# Shaping a minibinder against a DUF3788 protein

The starting design is a 72-residue helical minibinder that lays its first two helices against a DUF3788 domain-containing protein from Bacillota.

Target sequence: MKWHQLYDAGREPDMKQIGEYVGSGLWEELCVHLEEEYKTSPKVEYSGCSMQPGWNVKYKKGGRALCTLYPAEGYFTCMVSIGNREAAEAELLLTACTPYVKDLYERTGGYNGSRWLMIDVTEPEILDDTINLIGTRAPKKSAAK

Starting design: GRELTEIMMEAEFMFEDRIEELGYGSNDDLWDEGDRLYDEVMDATEATVEARGITDMAEGERVIEANLDRIL

The two are predicted to dock like this:
Amino acid sequence: MKWHQLYDAGREPDMKQIGEYVGSGLWEELCVHLEEEYKTSPKVEYSGCSMQPGWNVKYKKGGRALCTLYPAEGYFTCMVSIGNREAAEAELLLTACTPYVKDLYERTGGYNGSRWLMIDVTEPEILDDTINLIGTRAPKKSAAK
Amino acid sequence: GRELTEIMMEAEFMFEDRIEELGYGSNDDLWDEGDRLYDEVMDATEATVEARGITDMAEGERVIEANLDRIL
Repeated sequence: MKWHQLYDAGREPDMKQIGEYVGSGLWEELCVHLEEEYKTSPKVEYSGCSMQPGWNVKYKKGGRALCTLYPAEGYFTCMVSIGNREAAEAELLLTACTPYVKDLYERTGGYNGSRWLMIDVTEPEILDDTINLIGTRAPKKSAAK
Repeated sequence: GRELTEIMMEAEFMFEDRIEELGYGSNDDLWDEGDRLYDEVMDATEATVEARGITDMAEGERVIEANLDRIL
């Protein structure tokens, strides 16, 4: 059963129910990483977008979106925004990424040089790339006082 | 659709530029408020864009700017 058919807009799932539908240890690994590394918590949101219908999970920190997670059966898609602030760091990270993530970055059309990377997280090596790219989104505390 | 997605992507980047200018990201005492403001701006922008059926990026950007000015 498709995700949006199981949990429509009137039936918000909790994180346990989402994790059960996804059925991938990579999901739990990413969620634990985000919550521990960034001291943040997920927000479950409904999207009416026809390309990605249904409830998704957003992680933010300091007013910056870290990623948005879209559940699927056996895997998930992680969207990471790469804007002008992130592009230089992201491109350096790409030199060590899997061929899948490199190809995705090159094929994802930007708007004014910015892009939403829709990463299908199906393998541990792709999860590693995803985690590193999410790091470009994190707020930076000023050292100056 | 695709037009809503592009407008909301621009909204996210414009919001982030504004909060960077205002120092929300560099001062961790302000991070929770930044997260609340993100939700407020994005929700208001999406609601307006959907209600008015906006598909033009220039009009979308005007909605975004108005919400940033009003909320921030």

Helix 1 runs past the target's Trp116, Ser81, Arg64 and Arg137. Helix 2 faces the target's Lys58, Lys60 and Lys61 and the adjoining Gly62–Gly63 loop, while helix 3 reaches its Tyr111. However plausible they look, all structures and binding effects here are computed, not measured.

Each mutant is built on and compared with the working design, the best so far. Swapped residues always belong to the binder, and the partners they touch belong to the target.

## 1. M9E, E10L, F13E and G34Q

Met9 rests on the target's Trp116, Glu10 on Tyr111, and Phe13 on Ser81–Gly83 and Ser114; Gly34 grazes Gly63. Which way does predicted binding move with these swaps?

Sharply downward. The mutant has no reliable pose. Putting charges where two nonpolar side chains packed may be costly, though no swap is tested alone.

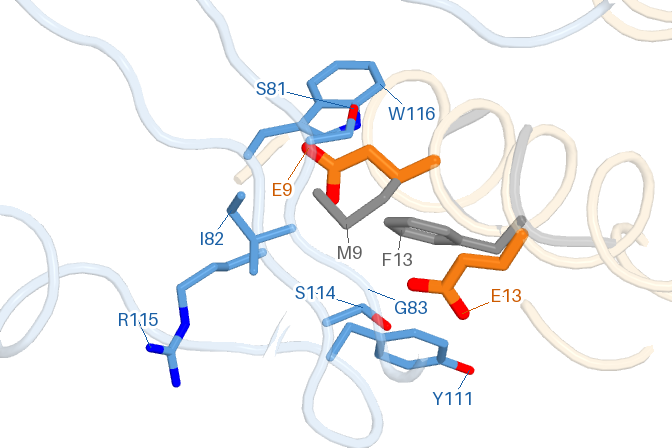
F13E and M9E overlaid on the earlier pose near target Ser81 and Trp116, with old side chains gray, new ones orange and target residues blue. In every panel, a dashed line is a polar contact in that particular model; a bond that most other predictions lack is treated as absent in the text.

## 2. T5F

Thr5, early in helix 1, leans on the target's Trp116. Is T5F predicted to help, hurt or be neutral?

It helps, and joins the working design. Phe5 meets the target's Cys49, while the binder's Arg2, Met9 and Glu12 gain packing against Met51, Met79 and Ala65 respectively. The larger ring probably seats the helix more snugly.

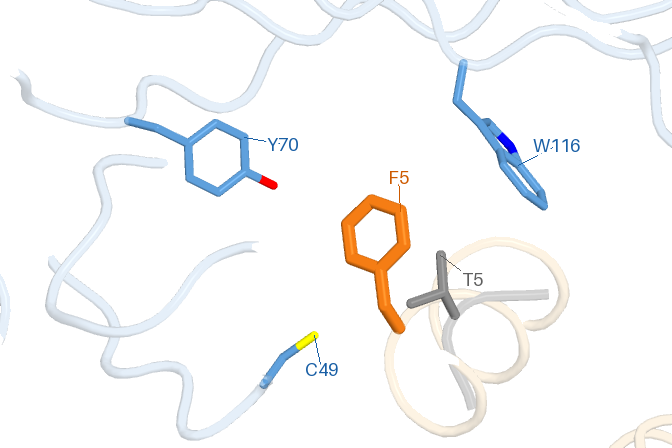
T5F beside target Cys49, Tyr70 and Trp116.

## 3. E6D, E12R, E16D and D35A

Glu6 touches the target's Trp116, Glu12 pairs with Lys58 and Glu16 with Arg137, and Asp35 hydrogen-bonds to the Gly62–Gly63 backbone. Does modelled binding drop?

Yes, steeply, leaving no trustworthy pose. Reversing, shortening and removing acidic side chains plausibly spoils the match with a positively charged surface.

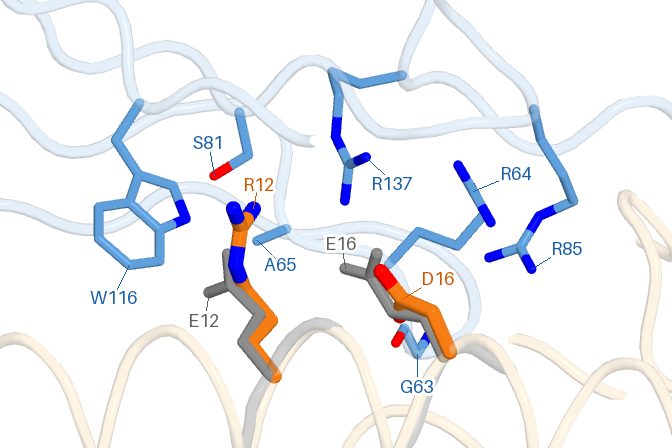
E12R and E16D overlaid on the earlier pose near target Arg64, Ser81 and Arg137.

## 4. W31D

Trp31, in helix 2, lies against the target's Lys61, Gly62, Pro139 and Lys141. With W31D, is expected binding increased, decreased or unchanged?

About unchanged, so Trp31 stays. Asp31 still touches Lys61 and Gly62 and forms a salt bridge to Lys61, but the binder's Asp28 loses its bridge to Lys141. The new charge pair may offset the lost contacts.

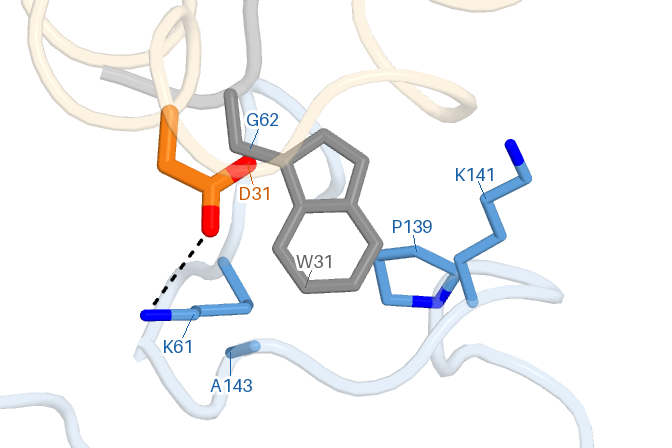
W31D beside target Lys61, Gly62, Pro139 and Lys141.

## 5. E12Q, E16Y, G34S and D35Q

Glu12 and Glu16 form salt bridges to the target's Lys58 and Arg137. Gly34 skims the Gly62–Gly63 loop, whose backbone Asp35 grips. Where does predicted binding go?

Far downward, and the binder cannot be placed with confidence. Stripping several negative charges probably weakens attraction to this basic patch, but the blame cannot be divided.

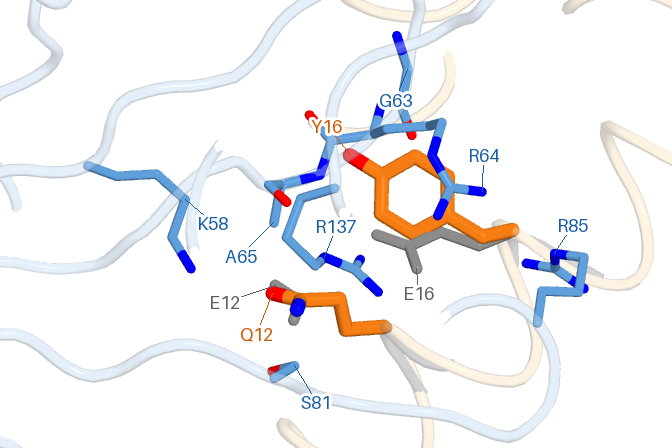
E16Y and E12Q overlaid on the earlier pose near target Lys58, Arg64 and Arg137.

## 6. I19L and E20D

Late in helix 1, Ile19 touches the target's Gly63, and Glu20 has no lasting partner. How does this pair rate in the prediction: helpful, harmful or neutral?

Roughly neutral, and neither is kept. Leu19 preserves the Gly63 contact, Asp20 bridges to Arg85, and the binder's Glu16 bridges to Arg64. Salt bridges must compete with water, which may explain the lack of gain.

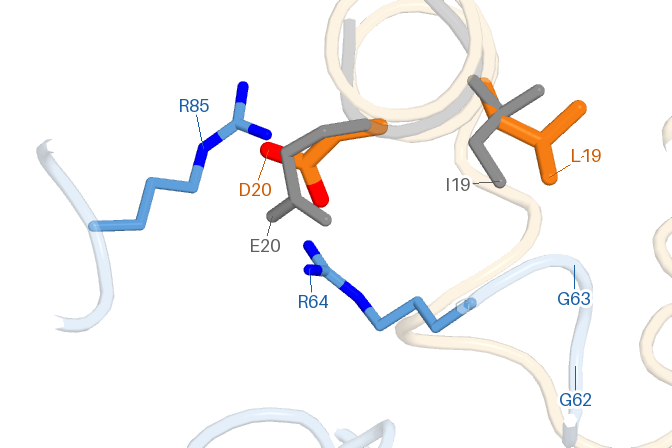
I19L and E20D beside target Gly63, Arg64 and Arg85.

## 7. G1V

Gly1, at the binder's tip, only brushes the target's Cys49 and Ser50. Does computed binding fall with G1V?

Yes, it falls. Val1 brushes the same residues. The binder gains contacts with the target's Cys49 and Ser47 elsewhere and loses one with Tyr111, which does not clearly explain the decline.

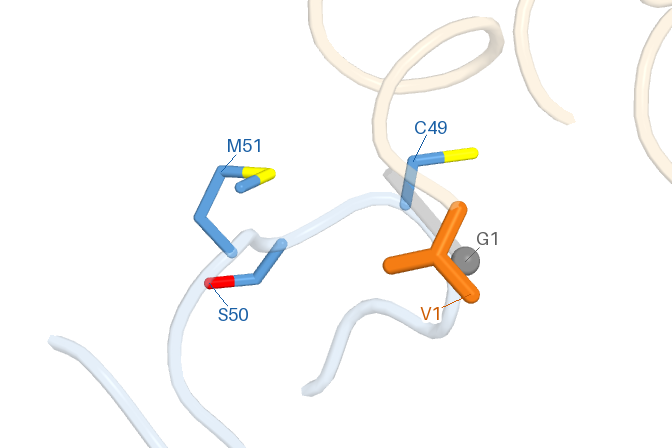
G1V beside target Cys49, Ser50 and Met51.

## 8. E12F and W31L

Glu12 pairs with the target's Lys58, touches Ala65 and hydrogen-bonds to Ser81; Trp31 covers Lys61, Gly62, Pro139 and Lys141. Is predicted binding increased, decreased or unchanged?

Greatly decreased, with no dependable pose. Since position 31 tolerates aspartate, a bulky ring in the polar site at 12 is the likelier problem, though leucine may contribute.

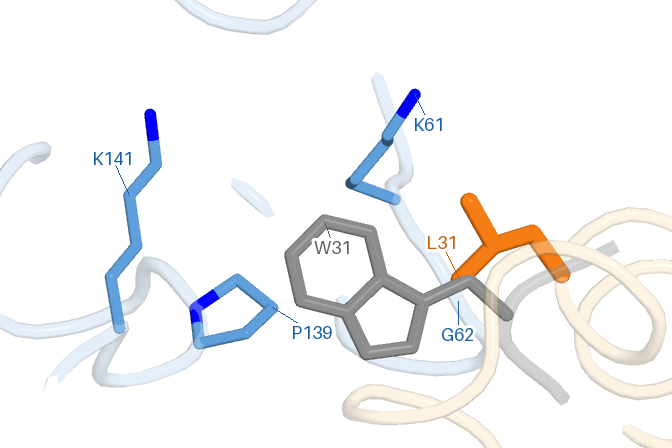
W31L beside target Lys61, Gly62, Pro139 and Lys141.

## 9. L4Q and E50L

Neither Leu4 in helix 1 nor Glu50 in helix 2 touches the target consistently. In which direction does modelled binding move?

Upward, and both swaps carry forward. Gln4 meets the target's Cys49, and Leu50 covers Gly48 and Cys49. The binder's Met8 and Glu46 also engage this loop, although its Ser26 loses a backbone hydrogen bond to Ser142. Together the swaps seem to widen the interface.

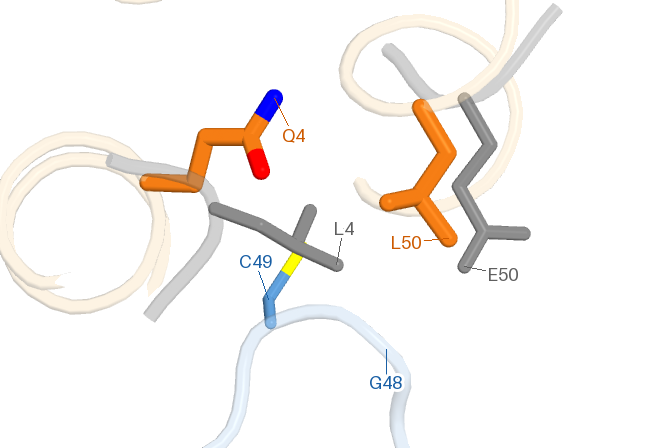
E50L and L4Q beside target Gly48 and Cys49.

## 10. M9W, F15N, G34T and D35E

Met9 sits on the target's Met79 and Trp116, and Phe15 on Gly63. Gly34 lies near the Gly62–Gly63 backbone, to which Asp35 hydrogen-bonds. Are these swaps expected to help, hurt or do neither?

They hurt badly, and no convincing pose emerges. Crowding by tryptophan, lost packing at 15 and an overlong acid at 35 are all possible causes.

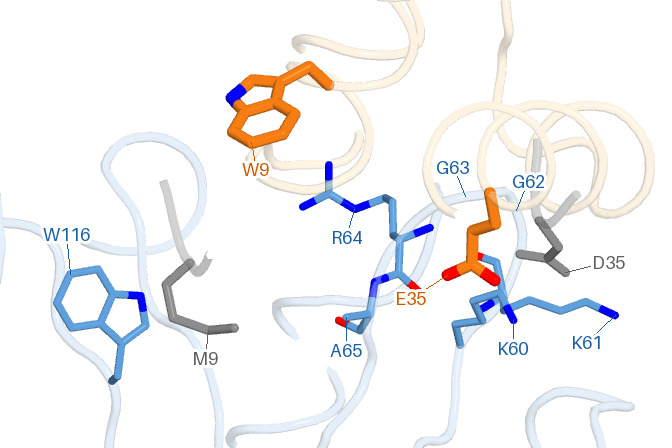
D35E and M9W overlaid on the earlier pose near target Gly62, Gly63 and Trp116.

## 11. E10N

Glu10, in helix 1, rests against the target's Tyr111. Does predicted binding drop with E10N?

No, it holds about steady, and Glu10 remains. Asn10 only grazes Tyr111 and Trp116, while the binder's Phe5 trades packing on Trp116 for a backbone hydrogen bond with Cys49. The contact at position 10 appears to matter little.

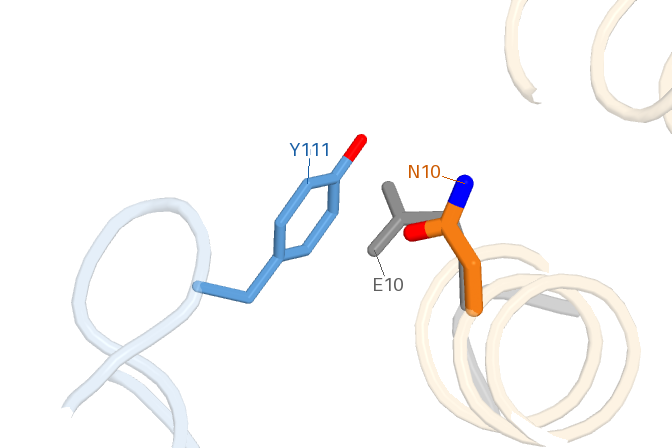
E10N beside target Tyr111.

## 12. E16Y and W31N

Glu16 lies along the target's Arg64, bonds to the Ala65 backbone and pairs with Arg137. Trp31 spans Lys61, Gly62, Pro139 and Lys141. Is computed binding increased, decreased or unchanged?

Much decreased. The pose shifts: Tyr16 hydrogen-bonds to Arg137 and the Gly63 and Ala65 backbone but makes no salt bridge, and Asn31 hardly reaches the target. Losing a charge pair and broad packing together probably unseats the binder.

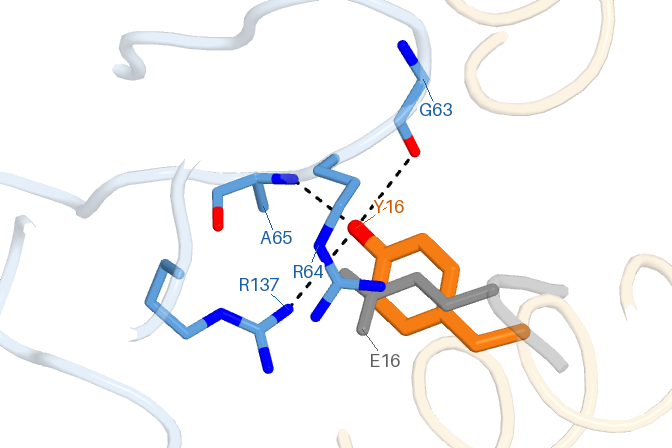
E16Y beside target Gly63, Arg64, Ala65 and Arg137.

## 13. R2D and D39I

Arg2 touches the target's Met51. Asp39, in helix 2, bridges Lys43 and Lys60 despite the like charge of nearby Glu45. Which way does expected binding move?

Steeply downward. Asp2 still touches Met51, but Ile39 merely skims Lys43, and the binder's Glu12 loses its hydrogen bond to Ser81. The missing lysine bridges are the likeliest cause, although R2D is not cleared.

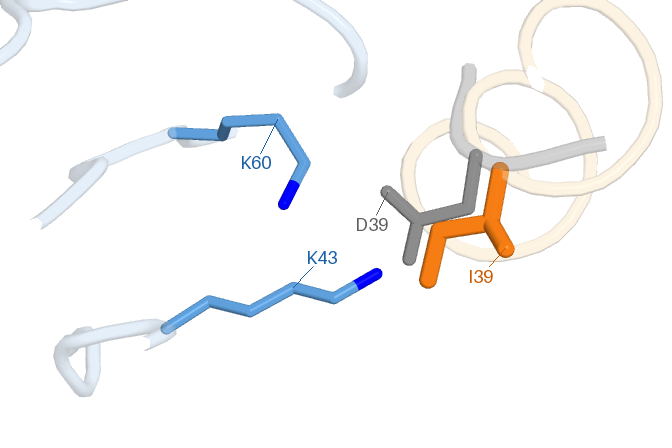
D39I beside target Lys43 and Lys60.

## 14. E16W, D28L, D35Y and M57W

Glu16 pairs with the target's Arg137 and Asp28 with Lys141; Asp35 holds the Gly62–Gly63 backbone, and Met57 touches Tyr111. Is the predicted effect helpful, harmful or neutral?

Very harmful, with no credible pose. Bulky, uncharged side chains probably cannot replace the acids' salt bridges and close backbone bonds.

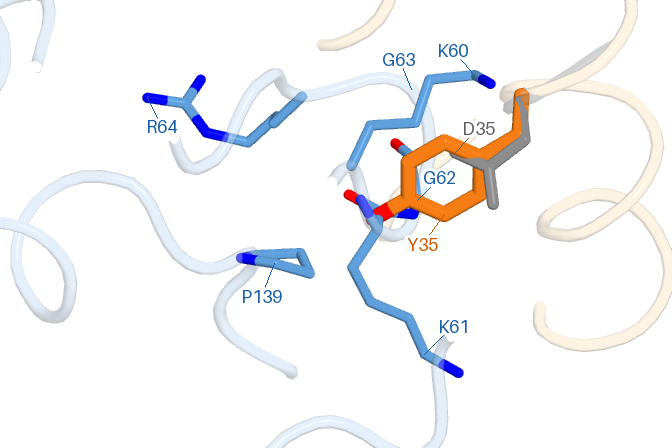
D35Y overlaid on the earlier pose near target Lys60, Lys61, Gly62 and Gly63.

## 15. R2W, Y38N, D39I and M57F

Arg2 touches the target's Met51, and Met57 its Tyr111. Tyr38 hydrogen-bonds to Lys58 and covers Lys60, Gly63 and Ala65, while Asp39 bridges Lys43 and Lys60. Does modelled binding drop?

Yes, by a lot. Trp2 adds contact with Trp116, but Asn38 reaches only Lys60, Ile39 makes no bridges, and Phe57 has no stable partner. D39I now features in two large losses, which suggests, without proving, that this charge matters.

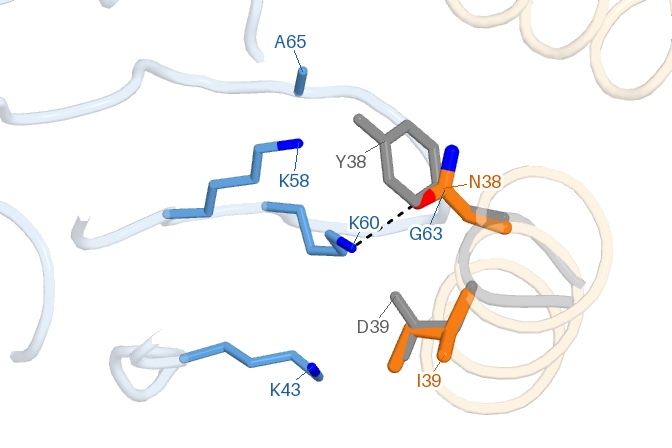
Y38N and D39I beside target Lys43, Lys58 and Lys60.

## 16. E12Q and G34T

Glu12 pairs with the target's Lys58, touches Ala65 and bonds to Ser81; Gly34 scarcely reaches Gly62 and Gly63. Is predicted binding increased, decreased or unchanged?

Increased, and both swaps enter the working design. Gln12 keeps Ala65 and Ser81 without the salt bridge, and Thr34 settles against Gly62, though the binder's Tyr38 loses Lys58 and Ala65. The charge at 12 seems dispensable, and filling the gap at 34 may help. Each swap also occurs in an earlier, much poorer mutant, so a group's result need not apply to every member.

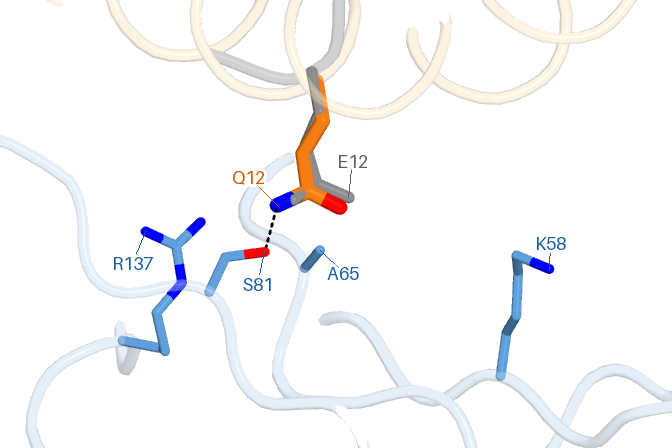
E12Q beside target Lys58, Ala65 and Ser81.

## 17. F5S, D17Y, D35E and E61M

Phe5 lies against the target's Met51 and Trp116, Asp17 pairs with Arg85, Asp35 bonds to the Gly62–Gly63 backbone, and Glu61 grazes Tyr111. Where does computed binding head?

Far downward. Ser5 bonds to the Cys49–Met51 backbone but leaves Trp116, Tyr17 touches Arg85 without a bridge, and Met61 has no lasting contact. Glu35 pairs with Lys60 but releases the glycine loop, hinting that length matters here as well as charge. Any of these losses could contribute.

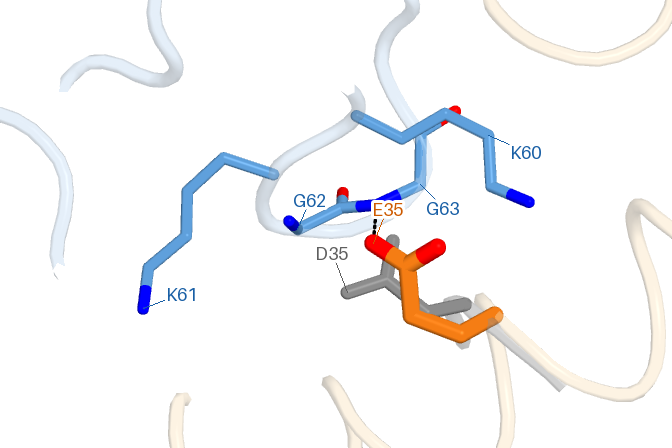
D35E beside target Lys60, Lys61, Gly62 and Gly63.

## 18. F5M, F15Y, D28A and L50Y

Phe5 covers the target's Met51 and Trp116 and shares a backbone hydrogen bond with Cys49. Phe15 touches Gly63, Asp28 brushes Lys141, and Leu50 meets Gly48 and Cys49. Are the swaps predicted to help, hurt or be neutral?

They hurt greatly. Met5 touches only Cys49 and Tyr50 only Gly48; Tyr15 keeps Gly63, and Ala28 has no firm partner. Thinner packing around the target's Cys49 loop and Trp116 is a plausible cause.

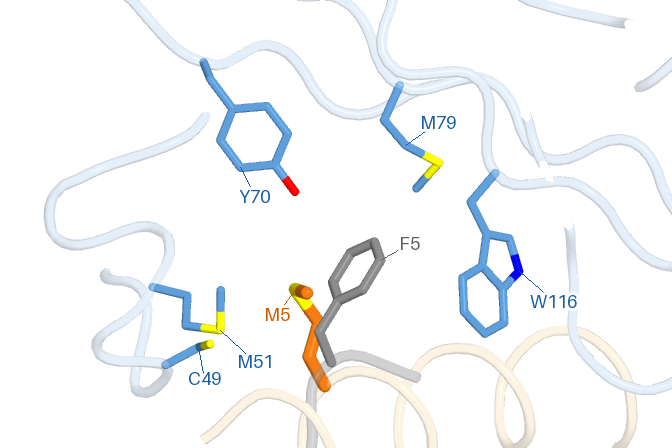
F5M beside target Cys49, Met51 and Trp116.

## 19. F13A, D28P, W31Y and T34A

Phe13 spreads across the target's Ser81–Gly83, Ser114 and Trp116, and Asp28 skims Lys141. Trp31 covers Lys61, Gly62 and Pro139–Lys141, and Thr34 touches Gly62. Does expected binding drop?

No, it climbs, and all four swaps are kept. Ala13 and Pro28 make no lasting contacts, Tyr31 retains Lys61, Gly62 and Pro139, and Ala34 retains Gly62. The binder's Tyr38 regains packing with Lys58 and Ala65. Contacts alone do not explain the gain; alanine within helices and proline near a helix's start may steady the binder's fold.

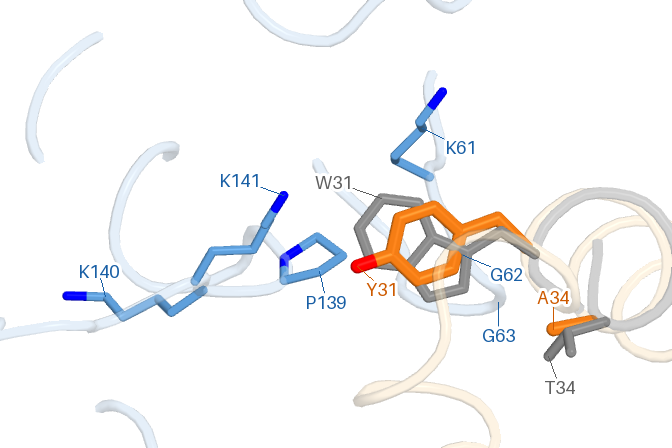
W31Y and T34A beside target Lys61, Gly62 and Pro139.

## What this target wants from a binder

Mutant 19 is the best overall, with far better predicted binding than the start. It carries L4Q, T5F, E12Q, F13A, D28P, W31Y, G34A and E50L.

Final design: GREQFEIMMEAQAMFEDRIEELGYGSNPDLYDEADRLYDEVMDATEATVLARGITDMAEGERVIEANLDRIL

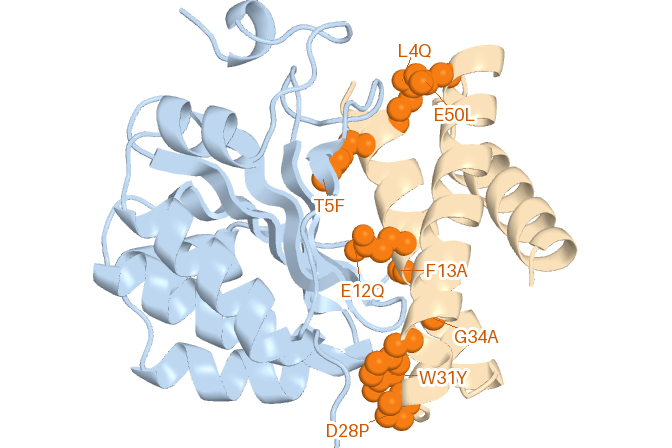
The whole final complex, with the target pale blue, the binder pale orange and side chains that differ from the start as orange spheres.

The predictions favor well-placed acids facing the target's basic surface: binder Glu16 against Arg137, Asp39 between Lys43 and Lys60, and the short Asp35 on the Gly62–Gly63 backbone. Every mutant altering one of these fares far worse, although each also carries other swaps.

They also favor packing around the target's Cys49, Met51, Met79 and Trp116. Phenylalanine at binder position 5 is the only gain traced to a single swap; Gln4 and Leu50 help as a pair, and Met9 covers the neighboring strands. Around the glycine loop, the favored binder places aromatic rings at 15, 31 and 38 and a small side chain at 34. Position 12 suits a polar side chain that reaches the target's Ser81, and it need not be charged.

Binder positions 10, 13 and 28 appear more forgiving, and 19 and 20 accept conservative swaps. The predictions argue against replacing the key acids, giving up the ring at 5, or putting a bulky or positive side chain at 12.